User: The target is an acyl carrier protein from Streptomyces.

Target sequence: MERQELVLIIEKALSEVLERPVSGLTEETALFDELQLTSLAVLGMLMSVEEATGISVDPEGLDIDDLRTLGSFADYVEAAIREEEIHKEEGTS

Starting minibinder: SEEERRREEYRRFLREAEEIANAVVAELRREGLLGEEDDDELIMLFLRILIHAVREAAREGEDYEAYIVEVARRAEGIIERFRRKKAEREQ

Backbone model:
């Protein structure tokens, strides 16, 4: 999945949880300080991203630093997608 | 329809969870347990509780109201965690 596609998925998820269109976001956009997300909004964003990407978010492996900016969260999602691909290659069939 | 009912239950769950989060913050403030750096930790602790609750509800047939009770119970654990944290700082 290309980075730009992932960023659009995250923007769509954010627009849904904020119940308004969001635009002009950059990878430096601060999710809490600029968009004022609550834990509940973050939950909605995570659920929407899980549905769009097929990852399963590990609540124990998610840290606040993964959520500071759009770019940090995109990095987290990319790493999670890569982990899912590795597990498929290592799994038995 | 069934899908509309499930969406309404989820939205009700989110509203009740928000009330629990607000109550936790209010209690921690009343007890003098919050510093400026604690907001991030609270966000993550509550977020993890929410993720677990939503997944259990989805697996167990989507009775979100049963899981709001569990969210409340686990939220009390957040308060105890901060009480221990304060006790450690006073040593």
């Amino acid at each position: 999945m290309e980075r730009q596609e992932l960023v659009l998925i995250i923007e769509k998820a954010l627009s849904e949880v904020l119940e308004r269109p969001v635009s002009g976001l950059t990878e430096e956009t601060a999710l809490f300080d600029e968009l004022q997300l609550t834990s509940l909004a973050v939950l909605g964003m995570l659920m929407s991203v899980e549905e769009a990407t097929g990852i399963s978010v590990d609540p124990e492996g998610l840290d606040i630093d993964d959520l500071r900016t759009l770019g940090s969260f995109a990095d987290y999602v990319e790493a999670a997608i890569r982990e899912e691909e590795i597990h498929k290659e290592e799994g038995t069939s | 329809s069934e899908e509309e009912r499930r969406r309404e239950e989820y939205r009700r769950f989110l509203r009740e969870a928000e009330e629990i989060a607000n109550a936790v913050v209010a209690e921690l403030r009343r007890e003098g347990l919050l510093g400026e750096e604690d907001d991030d930790e609270l966000i993550m602790l509550f977020l993890r509780i929410l993720i677990h609750a939503v997944r259990e509800a989805a697996r167990e047939g989507e009775d979100y109201e049963a899981y709001i009770v569990e969210v409340a119970r686990r939220a009390e654990g957040i308060i105890e965690r901060f009480r221990r944290k304060k006790a450690e700082r006073e040593q």

Expert: All structures and binding outcomes here are predicted by computation, not measured.

User: The starting binder is the reference. Its Leu14 and Glu18 both rest on target Leu40. Does L14F+E18K weaken the interaction?

Expert: Yes, the predicted interaction is far weaker. Both new residues still touch Leu40, while binder Tyr10 and Val54 settle on target Met47 and Val54 leaves target Leu43. These shifts don't clearly explain the loss.

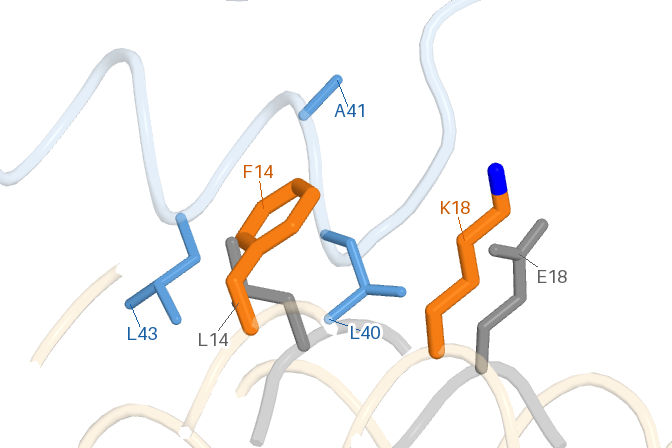
L14F+E18K near target Leu40, Ala41 and Leu43, with old side chains gray, new ones orange and target residues blue. Dashes in these pictures mark polar contacts in a single prediction; some don't hold up in repeat predictions, and the text doesn't count them.

User: Binder Arg48 hydrogen-bonds to the target backbone at Pro59 and Leu62, Leu50 packs against target Ser39, Leu40 and Leu43, and His52 meets target Pro59 and Glu60. Is R48I+L50Y+H52K a gain-of-binding variant?

Expert: No, it loses predicted binding heavily, and no reliable pose emerges. Isoleucine cannot make arginine's side-chain hydrogen bonds, and tyrosine may crowd the leucine's site, but the effects can't be separated.

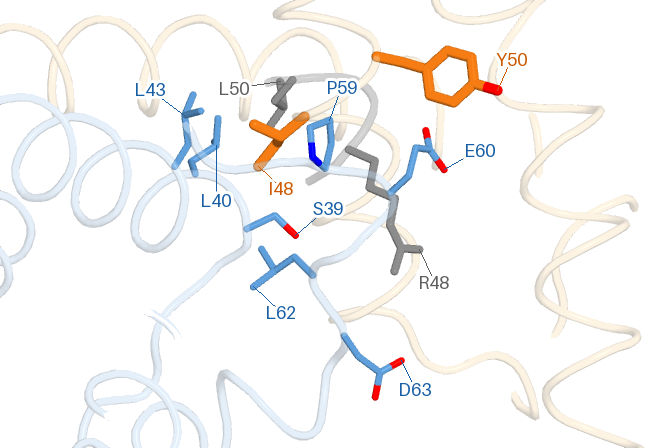
L50Y and R48I overlaid on the reference pose, near target Ser39, Leu43, Pro59 and Leu62.

User: Characterise Y10L+R48W. Binder Tyr10 grazes target Leu43, Gly44 and Met47, and Arg48 holds the backbone around target Pro59.

Expert: Severely impaired binding is predicted. The binder shifts, with Leu10 on target Met47 and Trp48 on target Ser39, and binder Ile43 and Leu50 lose their Ser39 contacts. Arginine's hydrogen bonds may help hold the pose.

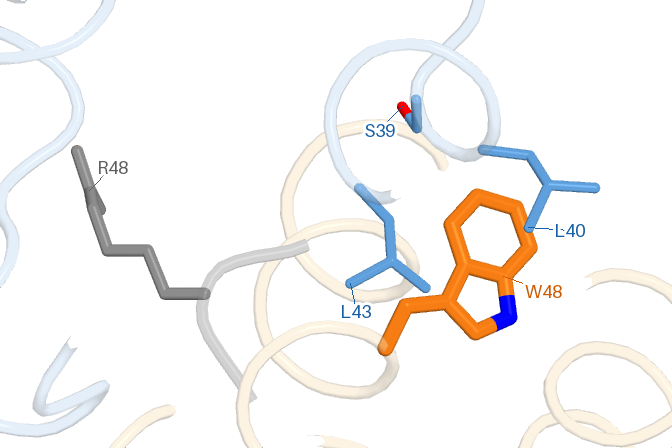
R48W with both binders overlaid, near target Ser39, Leu40 and Leu43.

User: Binder Arg11 has no stable contact, Ala17 brushes target Leu40, and Leu50 spans target Ser39, Leu40 and Leu43. Verdict on R11V+A17T+L50V?

Expert: Strongly detrimental in the prediction. Val11 and Thr17 add no contacts, and Val50 reaches only target Leu43. Neighbouring contacts also go, including binder Ile51 on target Leu46. Valine is probably too short here.

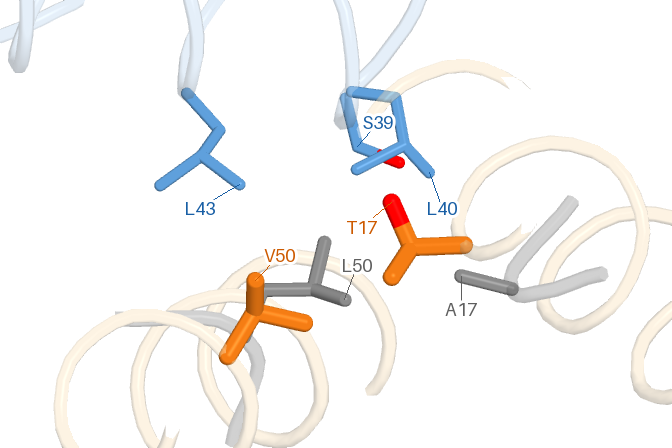
L50V and A17T near target Ser39, Leu40 and Leu43.

User: Binder Leu47 sits against target Val42, Leu43 and Leu46, Glu18 touches target Leu40, and Arg48 bonds to the target backbone. Does E18H+L47Q+R48N weaken the interaction?

Expert: Yes, the modelled interaction weakens sharply, leaving no dependable pose. Polar glutamine likely suits that hydrophobic patch poorly, and asparagine lacks arginine's reach.

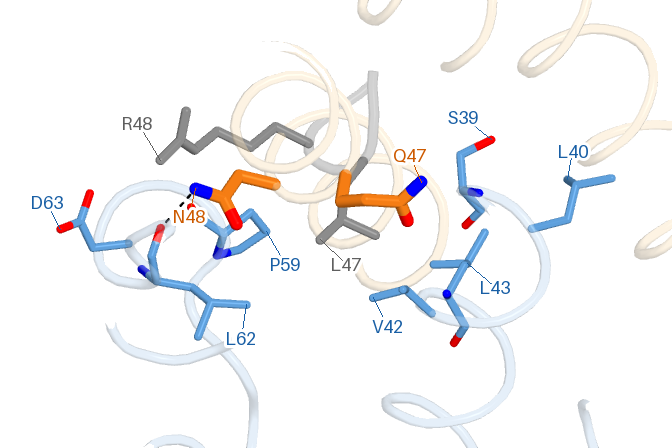
L47Q and R48N near target Val42, Leu43, Pro59 and Leu62.

User: Besides Leu47 on that patch, binder Val54 touches target Leu43, and Arg55 forms a salt bridge with target Glu50 and bonds to target Val57's backbone. Does L47I+V54A+R55S gain binding?

Expert: No, predicted binding drops steeply, and the binder's placement is uncertain. Isoleucine stays hydrophobic but branches differently, while alanine and serine shorten contacting side chains. Any of these could contribute.

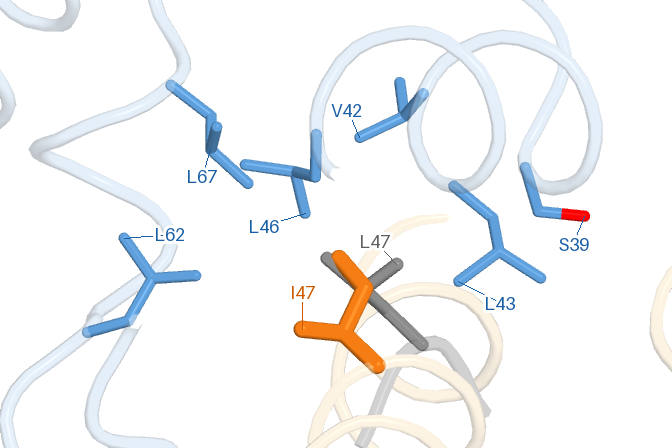
L47I near target Val42, Leu43 and Leu46.

User: Characterise L47T+R48V, which replaces the leucine on target Val42, Leu43 and Leu46 and the arginine at target Pro59 and Leu62.

Expert: Greatly impaired binding is expected, with no trustworthy pose. Threonine offers less hydrophobic surface and valine no side-chain hydrogen bonds, so neighbouring anchors may fail together.

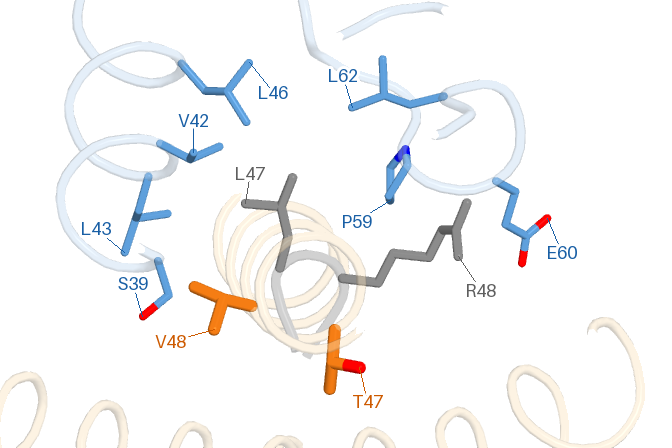
L47T+R48V near target Val42, Leu46, Pro59 and Leu62.

User: Binder Ala17 and Glu18 lie by target Leu40, and Leu47 covers the hydrophobic patch. Verdict on A17L+E18G+L47D?

Expert: Highly detrimental as modelled, and no convincing complex forms. Burying aspartate's charge is probably costly, and glycine may also loosen the binder's first helix.

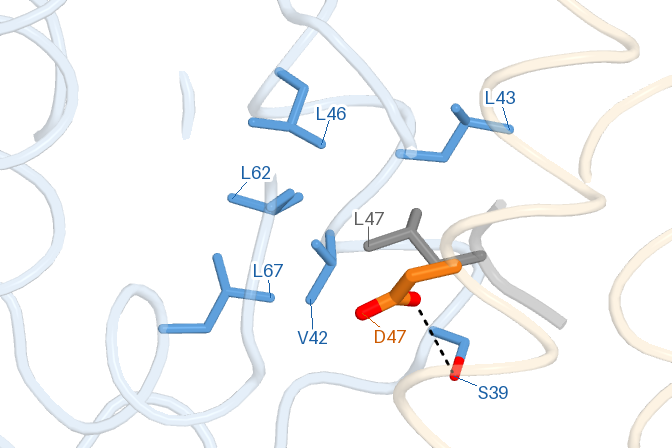
L47D near target Val42, Leu43 and Leu46.

User: Binder Arg11 has no lasting contact, Leu50 covers target Ser39, Leu40 and Leu43, and Arg55 pairs with target Glu50. Does R11N+L50A+R55Y weaken the interaction?

Expert: Yes, it is predicted to weaken greatly, with no reliable pose. Alanine gives up most of leucine's packing surface, and tyrosine may fit poorly beside Glu50.

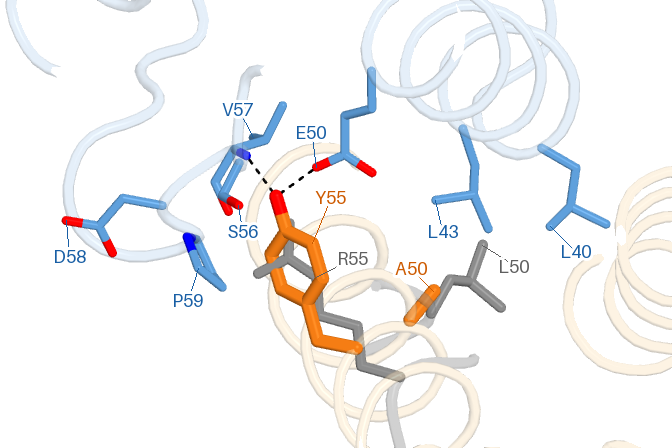
R55Y and L50A near target Leu40, Leu43, Glu50 and Val57.

User: Binder Ala17 skims target Leu40, and Arg55 links target Glu50 and Val57. Is A17F+R55N a gain-of-binding variant?

Expert: No, the computed loss is large. Phe17 still only skims Leu40, and Asn55 keeps the Val57 backbone bond but not Glu50. Binder Arg48 gains a salt bridge to target Asp63, while Val54 leaves target Leu43. Losing Glu50 may matter, as may phenylalanine's bulk.

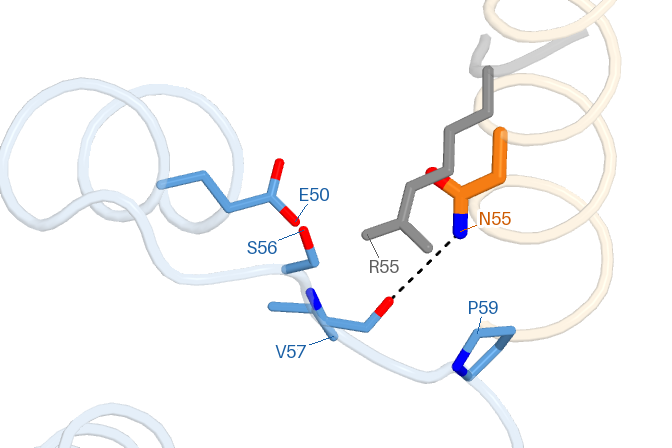
R55N near target Glu50, Ser56, Val57 and Pro59.

User: Binder His52 rests on target Pro59 and hydrogen-bonds to target Glu60. Tyr67, in the binder's third helix, makes no regular contact. Characterise H52R+Y67Q.

Expert: Predicted binding improves, and this variant becomes the reference. Arg52 stays on Pro59 and forms a salt bridge with Glu60, while Gln67 remains off the interface. Charge pairing is the likely reason, though neither edit is tested alone.

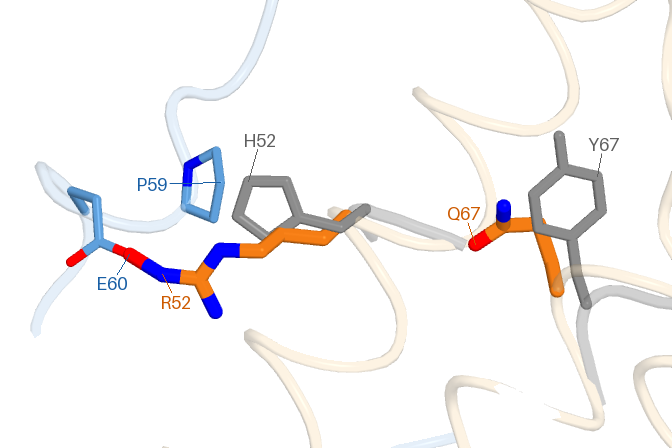
H52R+Y67Q with target Pro59 and Glu60.

User: Binder Arg12 has no steady partner, Leu50 lies across target Ser39, Leu40 and Leu43, and Arg55 engages target Glu50 and Val57. Verdict on R12E+L50A+R55H?

Expert: Detrimental in the prediction. Glu12 finds no partner, and His55 packs against and hydrogen-bonds to Glu50. Ala50 retains only target Leu43, which binder Leu14 now also touches, and binder Ile43 loses its backbone bond to target Ser39. Thinner packing at position 50 is a plausible cause.

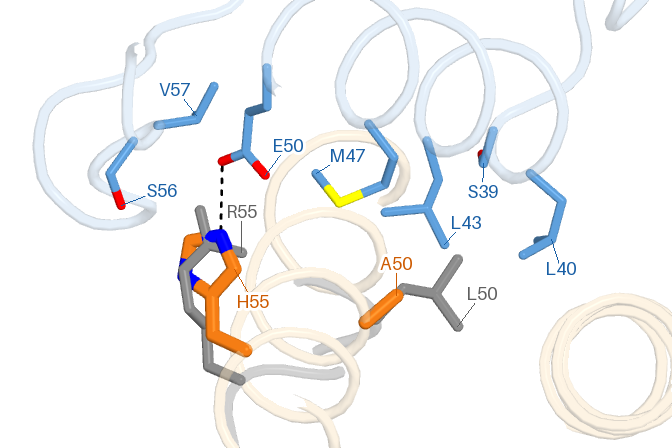
R55H and L50A near target Ser39, Leu40, Leu43 and Glu50.

User: Binder Tyr10 grazes target Leu43 and Met47, Asp40 touches target Ile64 and pairs with target Arg68, and Leu50 covers the patch around target Leu40. Does Y10F+D40S+L50D weaken the interaction?

Expert: Yes, the expected weakening is large. Phe10 packs on Met47, Ser40 keeps Ile64 without the salt bridge, and Asp50 touches only Leu43. Both the lost charge pair and a carboxylate against leucine probably hurt.

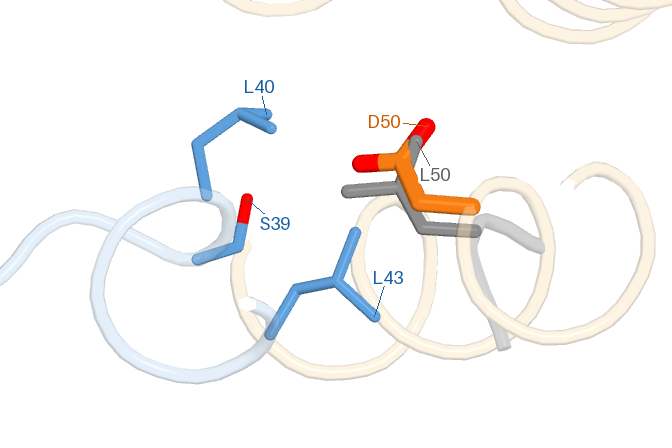
L50D near target Ser39, Leu40 and Leu43.

User: Binder Ala21 has no stable contact, Ile43 touches target Phe32 and makes a backbone hydrogen bond with target Ser39, and Arg55 engages target Glu50 and Val57. Does A21E+I43F+R55H gain binding?

Expert: Yes, it gains predicted binding and becomes the reference. Glu21 hydrogen-bonds to Ser39, Phe43 spreads over target Phe32, Thr38, Ser39 and Val42, and His55 again meets Glu50. Binder Met44 loses target Leu67. Broader aromatic packing and Glu21's bond may outweigh the lost contacts, but no edit is isolated.

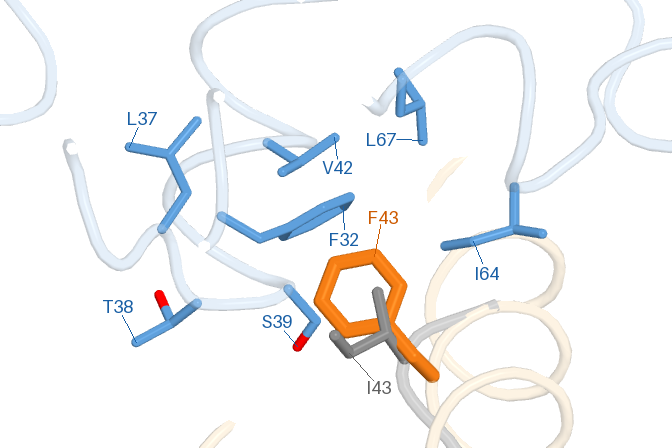
I43F near target Phe32, Thr38, Ser39 and Val42.

User: Binder Phe13 lightly touches target Leu43, and Glu21 bonds to target Ser39. Characterise F13K+E21Q.

Expert: Computed binding is badly impaired. Gln21 keeps the hydrogen bond and Lys13 has no steady contact, so the contacts explain little. Phe13 may support the binder's fold, or Glu21's charge may matter.

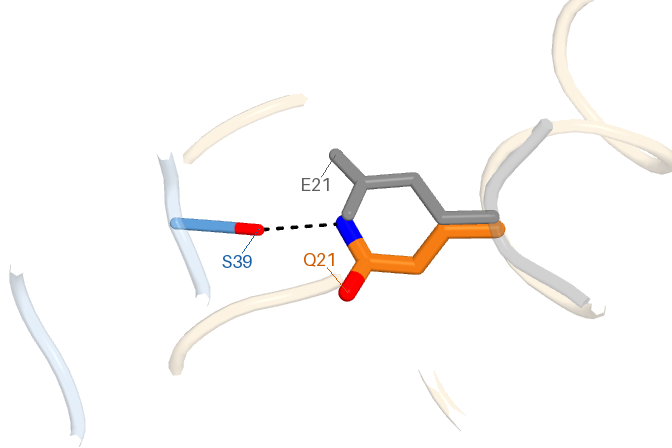
E21Q beside target Ser39.

User: Binder Ala17 brushes target Leu40, Asp40 meets target Ile64 and Arg68, and Leu47 sits on target Val42, Leu43 and Leu46. Verdict on A17N+D40W+L47Y?

Expert: Strongly detrimental as predicted, with no credible pose. Tryptophan cannot form the salt bridge, and tyrosine may overfill the leucine's site.

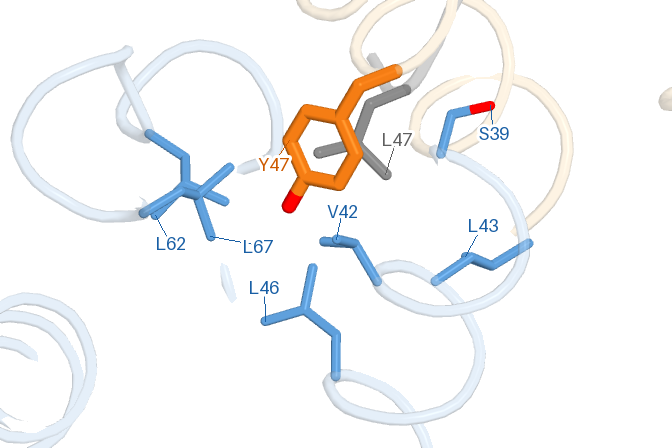
L47Y near target Val42, Leu43 and Leu46.

User: Which design is best overall?

Expert: The one carrying A21E+I43F+H52R+R55H+Y67Q, with a confidently modelled interface and far better predicted binding than the start.

Final sequence: SEEERRREEYRRFLREAEEIENAVVAELRREGLLGEEDDDELFMLFLRILIRAVHEAAREGEDYEAQIVEVARRAEGIIERFRRKKAEREQ

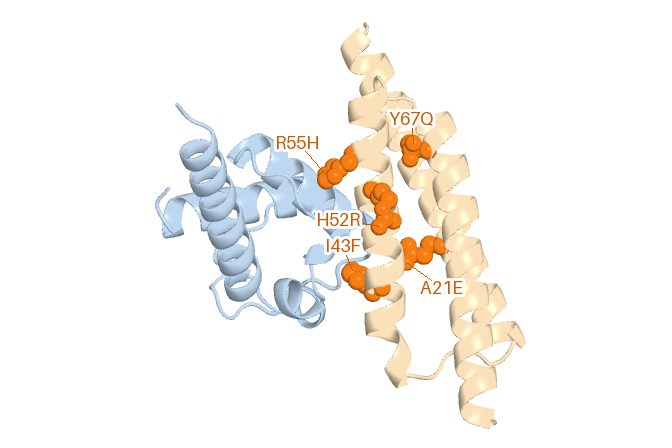
The final complex, target pale blue and binder pale orange, with side chains changed from the start as orange spheres.

User: What does this target want from a binder?

Expert: The predictions favor a hydrophobic face on the binder's second helix. Leu47 covers target Val42, Leu43 and Leu46, and Leu50 covers target Ser39 and Leu43. Phe43 lies by target Phe32, Met44 by target Leu62 and Ile64, Ile51 by target Leu46 and Pro59, and Val54 by target Leu43 and Met47.

Around that face, they favor matched polar partners: binder Asp40 for target Arg68, Arg48 for the target backbone at Pro59 and Leu62, Arg52 for target Glu60, Glu21 for target Ser39, and histidine or arginine at 55 for target Glu50.

They argue against making binder Leu47 or Leu50 smaller, polar or aromatic, and against replacing Arg48. Every variant that changes one of these fares worse, though always alongside other edits, so each position's share remains an inference.